# Antibody Fv design against a Pasteurellaceae killer protein

An arginine on a helix of the target, the plasmid maintenance system killer protein from Pasteurellaceae, meets the starting antibody Fv in two ways: it forms a salt bridge with an aspartate and lies against two aromatic residues. All structures and binding effects here are computed rather than measured, so they may be mistaken.

Target sequence: MIMHFACPDTKRFFNGERFVRFISCERLAIRKLQQLNAATSLEFLTKLPNNKLETTLYNHVSYYNLKINEQWSLLFLWDHNSPTDVKLVDMKEV

Starting Fv: VH: EVQLVQSGAEVKKPGSSVKVSCKASGGTFSDSAISWVRQAPGQGLEWMGGIDLFIGIINYAQKFQGRVTITADESTSTAYMELSSLRSEDTAVYYCARRGSYYFRSPTDFASWGQGTLVTVSS VL: NFMLTQPHSVSESPGKTVTISCTRSSGKIGSGYVYWYQQRPGSAPTTVIYRSNKRPSGVPDRFSGSIDSSSNSASLTISGLKTEDEADYYCQSTGGGGIIKVFGGGTKLTVL

Numbering is sequential along each chain. H: and L: mark the binder's heavy and light chains, and target residues have no prefix.

The arginine is R27, paired with H:D31. In CDR-H2, H:F54 rests on R27, I30 and R31, H:I55 on Q34 and Q35, and H:I57 on F44 and L48. CDR-H3 brings H:Y102 to Q34, H:Y103 to E26, R27 and I30, and H:R105 to G16, while L:I99 touches A38. Each round edits the reference, the best design so far.

## Round 1: H:S106R/H:D109T

With H:S106R/H:D109T, predicted binding is reduced, and the starting Fv remains the reference. Neither CDR-H3 position holds a lasting target contact before or after. The pair makes the loop more positive, which may suit an arginine-rich site poorly, but the contacts offer no explanation.

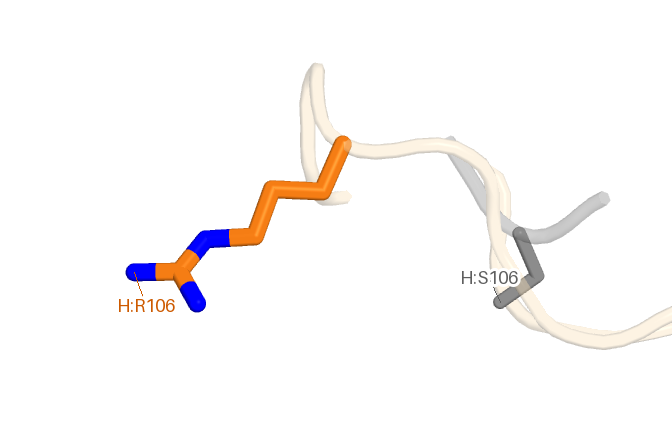
H:S106R, with the old binder laid onto the new pose and no target residue close enough to draw; close-ups show old side chains in gray, new ones in orange and target residues in blue. These views use one predicted model apiece and draw its polar contacts as dashes; only those that persist from model to model count as bonds in the text.

## Round 2: H:F54Q/L:G97H

Predicted binding is greatly reduced by H:F54Q/L:G97H. In the reference, H:F54 covers R27, I30 and R31 and hydrogen-bonds to R31 through its backbone, whereas L:G97 only grazes N37. The variant cannot be placed reliably. Losing an aromatic ring over I30 is a plausible cause, though the histidine may also interfere.

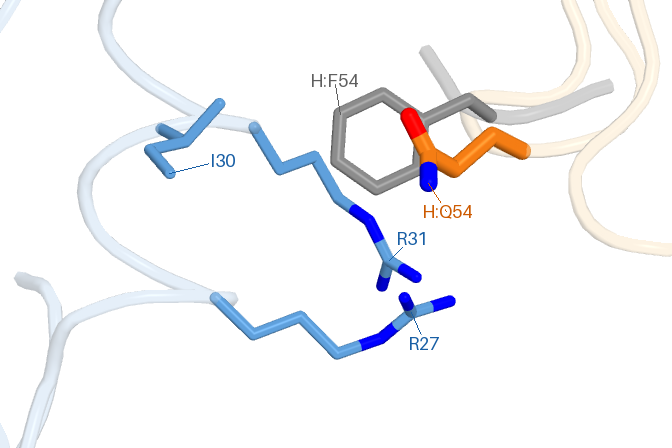
H:F54Q laid onto the earlier pose, with R27, I30 and R31.

## Round 3: H:G100I/L:G98N

H:G100I/L:G98N improves predicted binding and becomes the reference. H:I100 has no stable target contact and L:N98 just brushes N37, but the pose shifts. H:F54 gains Q34, H:Y102 moves from Q34 to R27 and I30, and H:Y103 stops packing against E26 and R27. Replacing flexible glycines may favor this arrangement, although neither edit is tested alone.

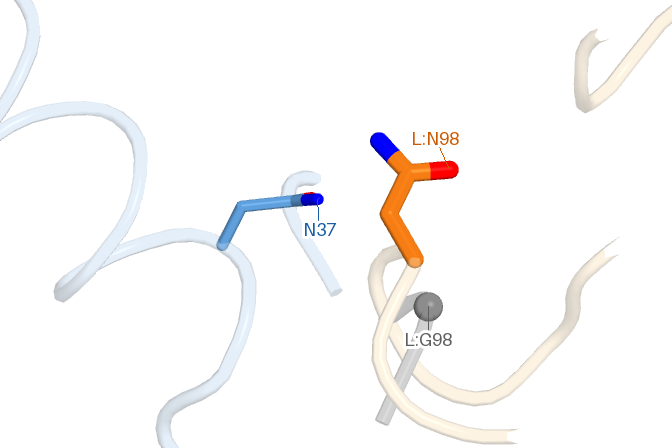
L:G98N beside N37.

## Round 4: H:D31E/H:F104N

After H:D31E/H:F104N, predicted binding is reduced. H:E31 keeps the salt bridge to R27 and adds packing there. H:F104, which in the reference lies among F13, G16, R18, E26 and I30, loses these contacts as asparagine, and H:Y102 leaves I30. The missing ring seems the likelier cause.

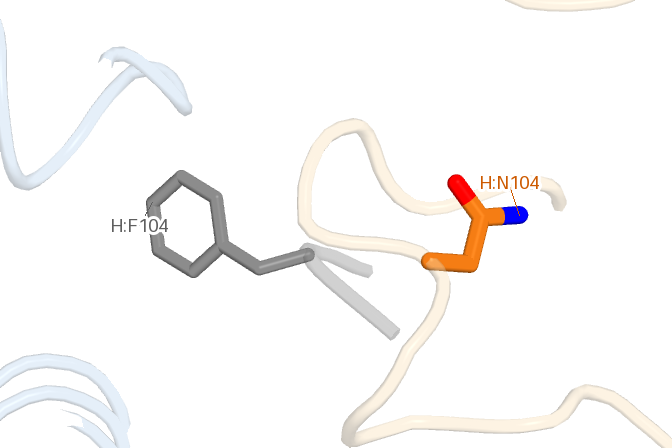
H:F104N, with the old binder laid onto the new pose and no target residue in drawing range.

## Round 5: H:I55W/H:F104E

The pair H:I55W/H:F104E sharply reduces predicted binding. No dependable pose emerges. Tryptophan may crowd the spot where H:I55 meets Q34 and Q35, while glutamate would put a negative charge where H:F104 sits beside E26. Either edit could be responsible.

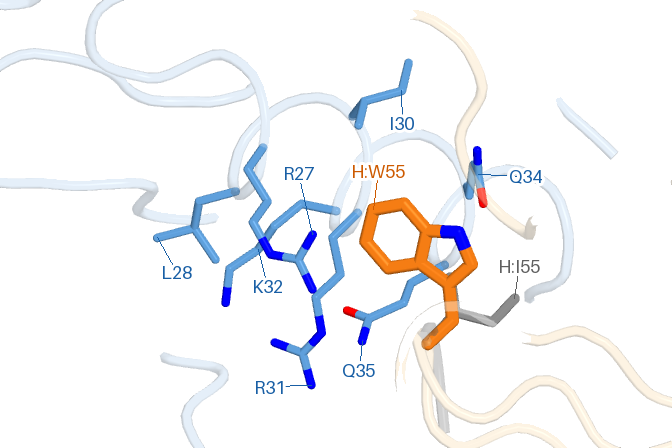
H:I55W laid onto the earlier pose, with target residues including R31, Q34 and Q35.

## Round 6: H:G56E

Predicted binding is improved by H:G56E alone, and the edit is carried forward. The glycine scarcely reaches L48, whereas the glutamate rests against P49 in a target loop. No salt bridge appears, so the gain probably reflects added packing, perhaps helped by general attraction to the site's arginines.

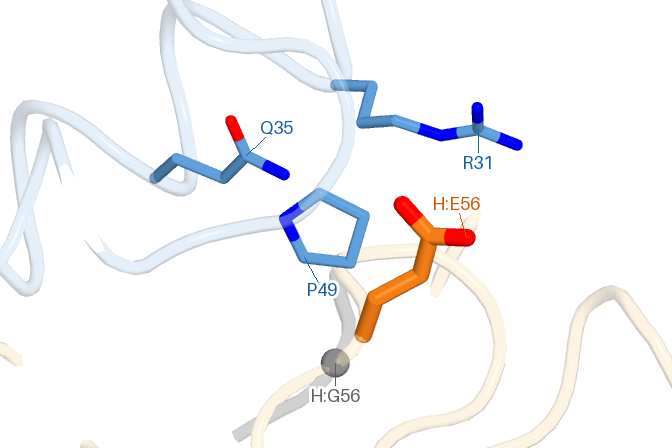
H:G56E with R31, Q35 and P49.

## Round 7: H:E56A/H:Y103L

H:E56A/H:Y103L leaves predicted binding reduced. Alanine gives up P49 and only skims L48. Leucine, lacking the tyrosine's ring and hydroxyl, loses a hydrogen bond to the F14 backbone and packing with G16 and I30. Q34 also loses its contacts with H:F54 and H:S101. Both edits remove interactions, so the cost may be shared.

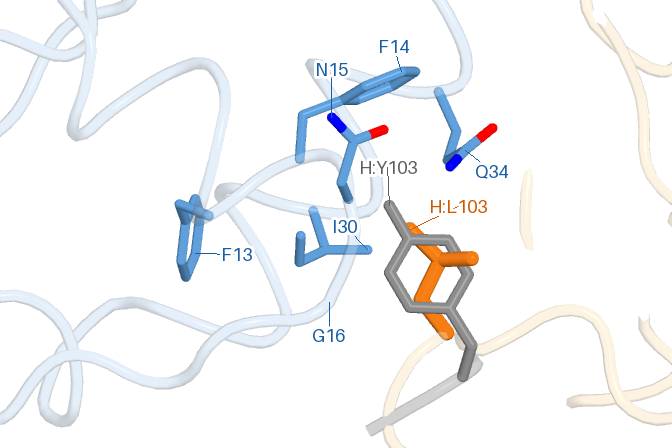
H:Y103L with target residues including F14, G16 and I30.

## Round 8: H:Y102N/L:K28S

For H:Y102N/L:K28S, predicted binding is reduced. H:Y102 hydrogen-bonds to E26 and leans on R27 and I30, and the shorter asparagine keeps none of this. The bonds from H:S101 to Q34 and H:Y103 to F14 disappear too. Neither L:K28 nor L:S28 engages the target, which suggests the tyrosine matters more.

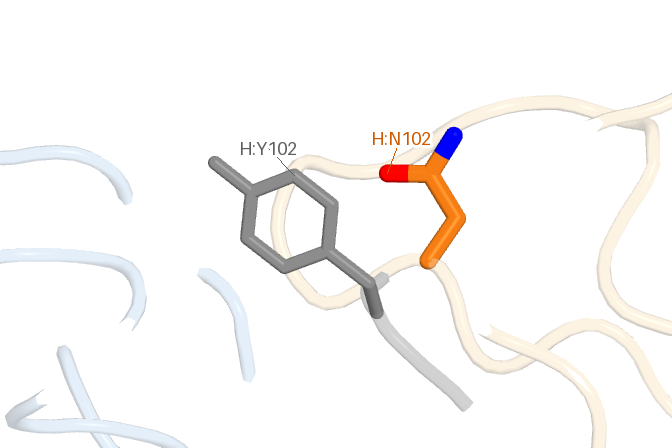
H:Y102N, with the old binder laid onto the new pose and no target residue near enough to show.

## Round 9: H:A111T/L:Y33D

With H:A111T/L:Y33D, predicted binding is improved, and both edits join the reference. Neither position makes steady contact with the target in either form, so the contacts do not explain the gain. An indirect effect on loop shape or overall charge is possible.

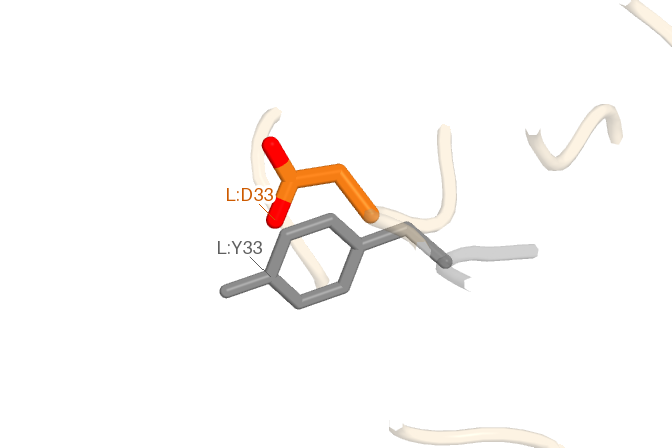
L:Y33D, with no target residue close enough to draw.

## Round 10: H:I55S

Predicted binding is essentially unchanged by H:I55S, and the reference keeps isoleucine. Serine gives up packing against Q34 and Q35 but preserves the backbone hydrogen bond to Q35. Its neighbors appear to compensate: H:E56 gains R31, and H:I57 gains Q35 and L48.

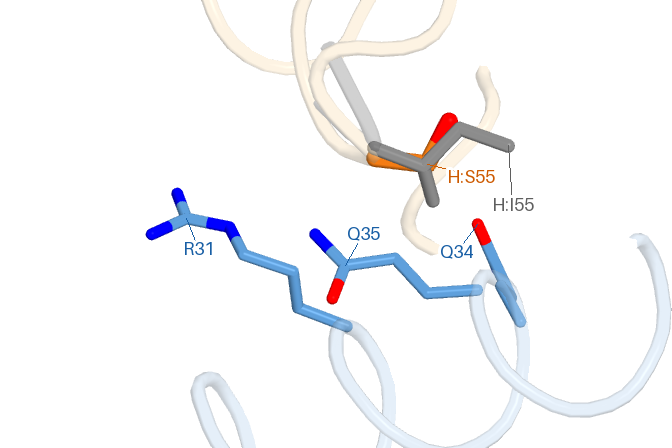
H:I55S with R31, Q34 and Q35.

## Round 11: H:I100L/H:S101P

H:I100L/H:S101P greatly reduces predicted binding. Leucine, like the isoleucine before it, has no lasting target contact, but proline removes the hydrogen bond from H:S101 to Q34. H:Y102 also loses E26 and R27, and H:F54 loses Q34. Proline's constrained backbone may reshape the loop and displace the adjacent tyrosine.

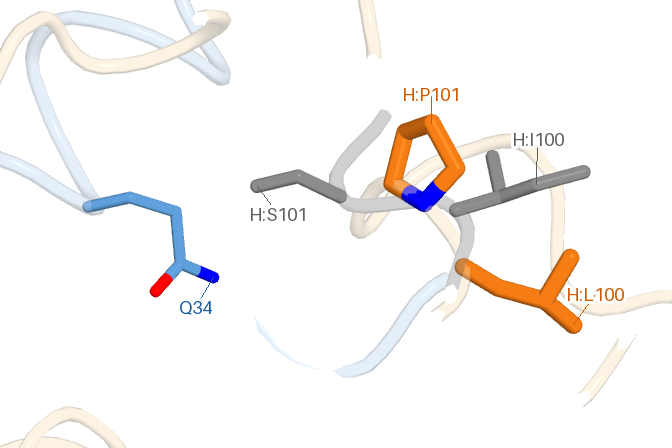
H:I100L/H:S101P with Q34.

## Round 12: H:F54W/H:I55T

Predicted binding is strongly reduced with H:F54W/H:I55T. The original pair spans R27, I30, R31, Q34 and Q35 and makes backbone hydrogen bonds, while the variant has no trustworthy pose. Since serine is tolerated in place of H:I55, the bulky tryptophan is the stronger suspect, though threonine is not tested separately.

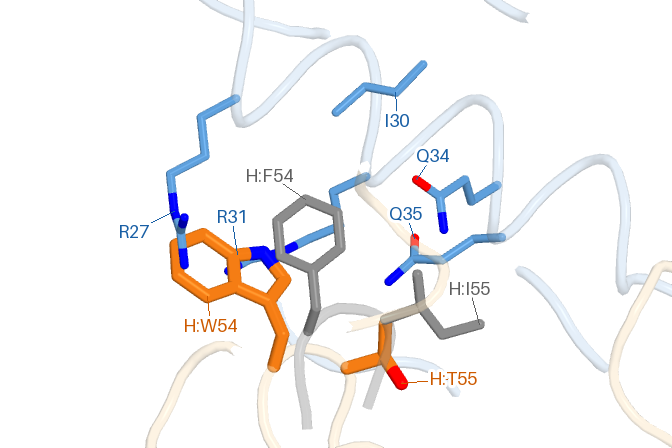
H:F54W/H:I55T laid onto the earlier pose, with R27, I30, R31, Q34 and Q35.

## Round 13: H:Y102F/H:F104Y

The exchange H:Y102F/H:F104Y reduces predicted binding. Without its hydroxyl, H:F102 cannot hydrogen-bond to E26 and retains only I30. With an added hydroxyl, H:Y104 keeps only R18 from a broad patch, and H:Y103 loses F14 and G16. These similar rings appear not to be interchangeable, although the two effects cannot be separated.

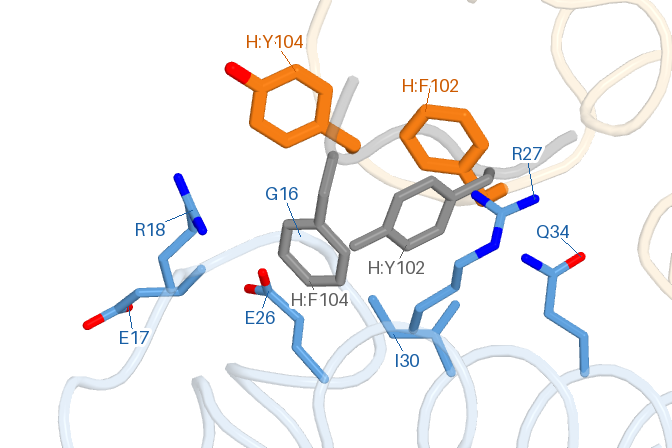
H:Y102F/H:F104Y with target residues including R18, E26, R27 and I30.

## Round 14: H:S106R/H:D109P

With H:S106R/H:D109P, predicted binding is greatly reduced. Neither position holds the target before or after, yet the bonds from H:S101 to Q34 and H:Y102 to E26 vanish, and H:F54 leaves Q34. Proline may distort CDR-H3. However, H:S106R is shared with round 1 and could contribute to both losses.

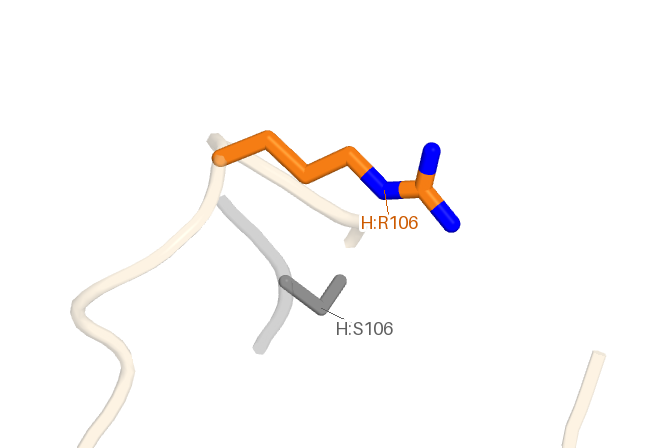
H:S106R, with the old binder laid onto the new pose and no target residue within drawing distance.

## Round 15: H:Y102W

H:Y102W by itself sharply reduces predicted binding. Tyrosine bonds to E26 while lying against R27 and I30, but tryptophan merely grazes R27. H:F104 also loses E17. The larger ring apparently cannot reproduce this fit, and relief of a close like-charge approach between H:R105 and R27 does not make up for it.

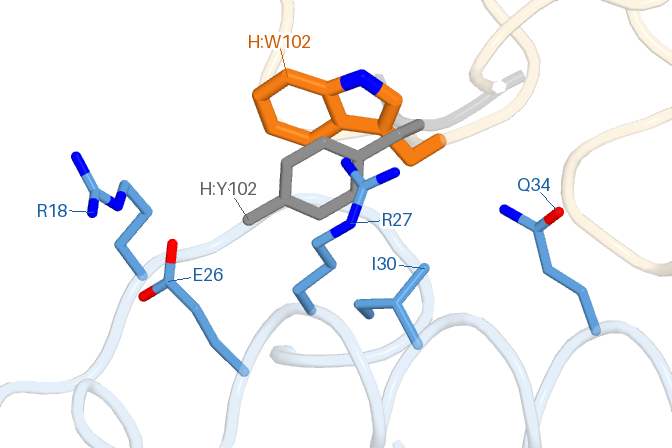
H:Y102W with R18, E26, R27, I30 and Q34.

## Round 16: H:E56P/H:I57L

Predicted binding is reduced after H:E56P/H:I57L. Proline loses P49 and only brushes L48, as glycine and alanine do here, while leucine maintains contact with F44. L:S31 gains M1, but L:I99 leaves A38. The pattern suggests that reaching P49 is useful, though the leucine may carry its own cost.

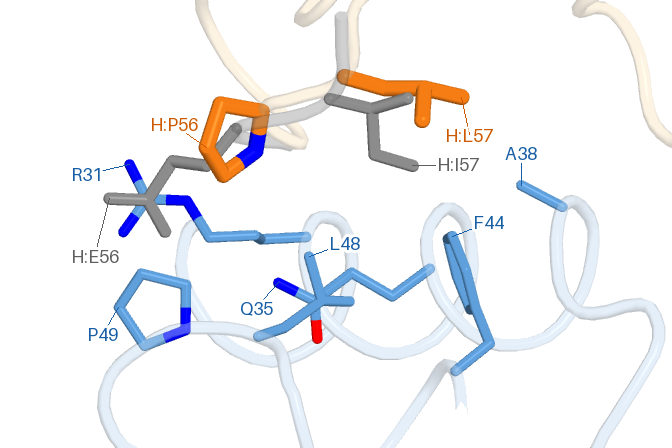
H:E56P/H:I57L with target residues including F44, L48 and P49.

## Round 17: H:S101V/H:Y102D

H:S101V/H:Y102D leaves predicted binding much reduced. Neither new residue settles against the target. Valine has no hydroxyl to offer Q34, and aspartate replaces the ring that bonds to E26 with a charge likely to repel it. H:Y103 gains Q34 but loses its bond to F14, and CDR-H2 loses some packing at Q34 and Q35.

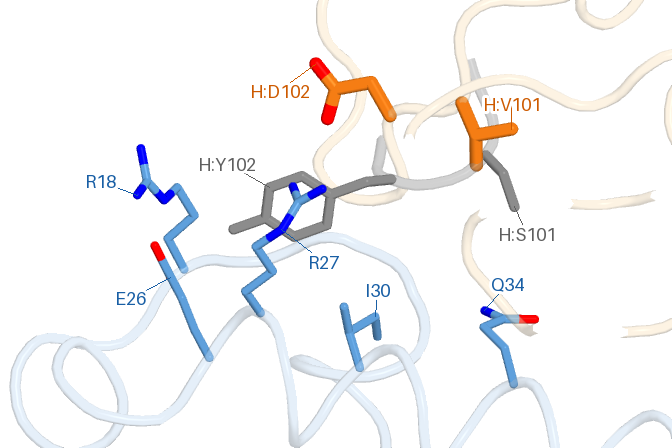
H:S101V/H:Y102D with R18, E26, R27, I30 and Q34.

## Round 18: H:I57L/H:R105T

With H:I57L/H:R105T, predicted binding is reduced. Leucine still meets F44, and threonine removes a positive charge near R27 without forming a contact of its own. That might be expected to help, so the contacts leave this outcome unexplained.

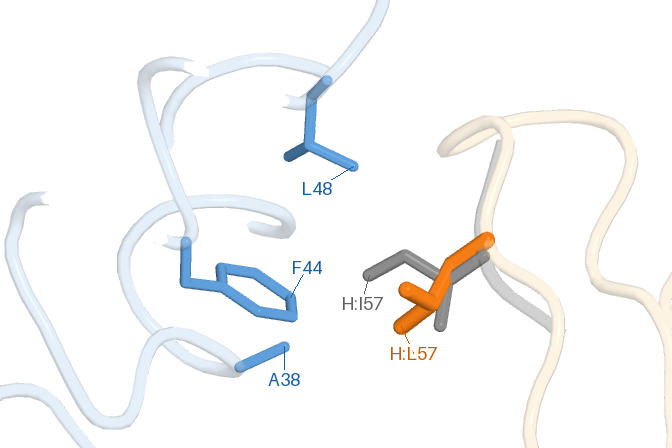
H:I57L with A38, F44 and L48.

## The final design

The best design is the reference from round 9, carrying H:G56E/H:G100I/H:A111T/L:Y33D/L:G98N. Its predicted binding is greatly improved over the start, and its interface is modelled with confidence.

Final Fv: VH: EVQLVQSGAEVKKPGSSVKVSCKASGGTFSDSAISWVRQAPGQGLEWMGGIDLFIEIINYAQKFQGRVTITADESTSTAYMELSSLRSEDTAVYYCARRISYYFRSPTDFTSWGQGTLVTVSS VL: NFMLTQPHSVSESPGKTVTISCTRSSGKIGSGDVYWYQQRPGSAPTTVIYRSNKRPSGVPDRFSGSIDSSSNSASLTISGLKTEDEADYYCQSTGGGNIIKVFGGGTKLTVL

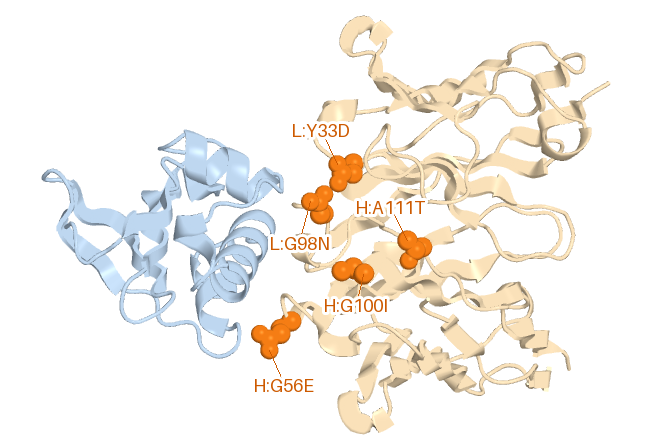
The whole final complex, with the target in pale blue, the binder in pale orange and side chains that differ from the start as orange spheres.

## What this target wants from a binder

The predictions favor aromatic side chains gathered around I30. H:F54 covers the helix from R27 to Q34, H:Y102 adds a hydrogen bond to E26, H:Y103 bonds to the F14 backbone, and H:F104 reaches F13 and the loop from G16 to R18. The evidence is most direct for tyrosine at H:Y102, since the other rings change only alongside a second edit.

Around this core, the favored design has an acid at H:D31 for R27, a small hydroxyl side chain at H:S101 for Q34, and aliphatic residues at H:I57 and L:I99 for F44 and A38. H:E56, long enough to reach P49, is the only gain traced to a single edit. H:I55 can shrink to serine with its backbone bond to Q35 intact. Positions with little or no target contact also deserve attention, as they supply the other predicted gains.

The predictions argue against enlarging the core rings, replacing them with small or polar residues, or swapping tyrosine and phenylalanine. More tentatively, because the evidence comes from paired edits, they disfavor new prolines in CDR-H2 or CDR-H3, leucine in place of H:I57, and arginine in place of H:S106.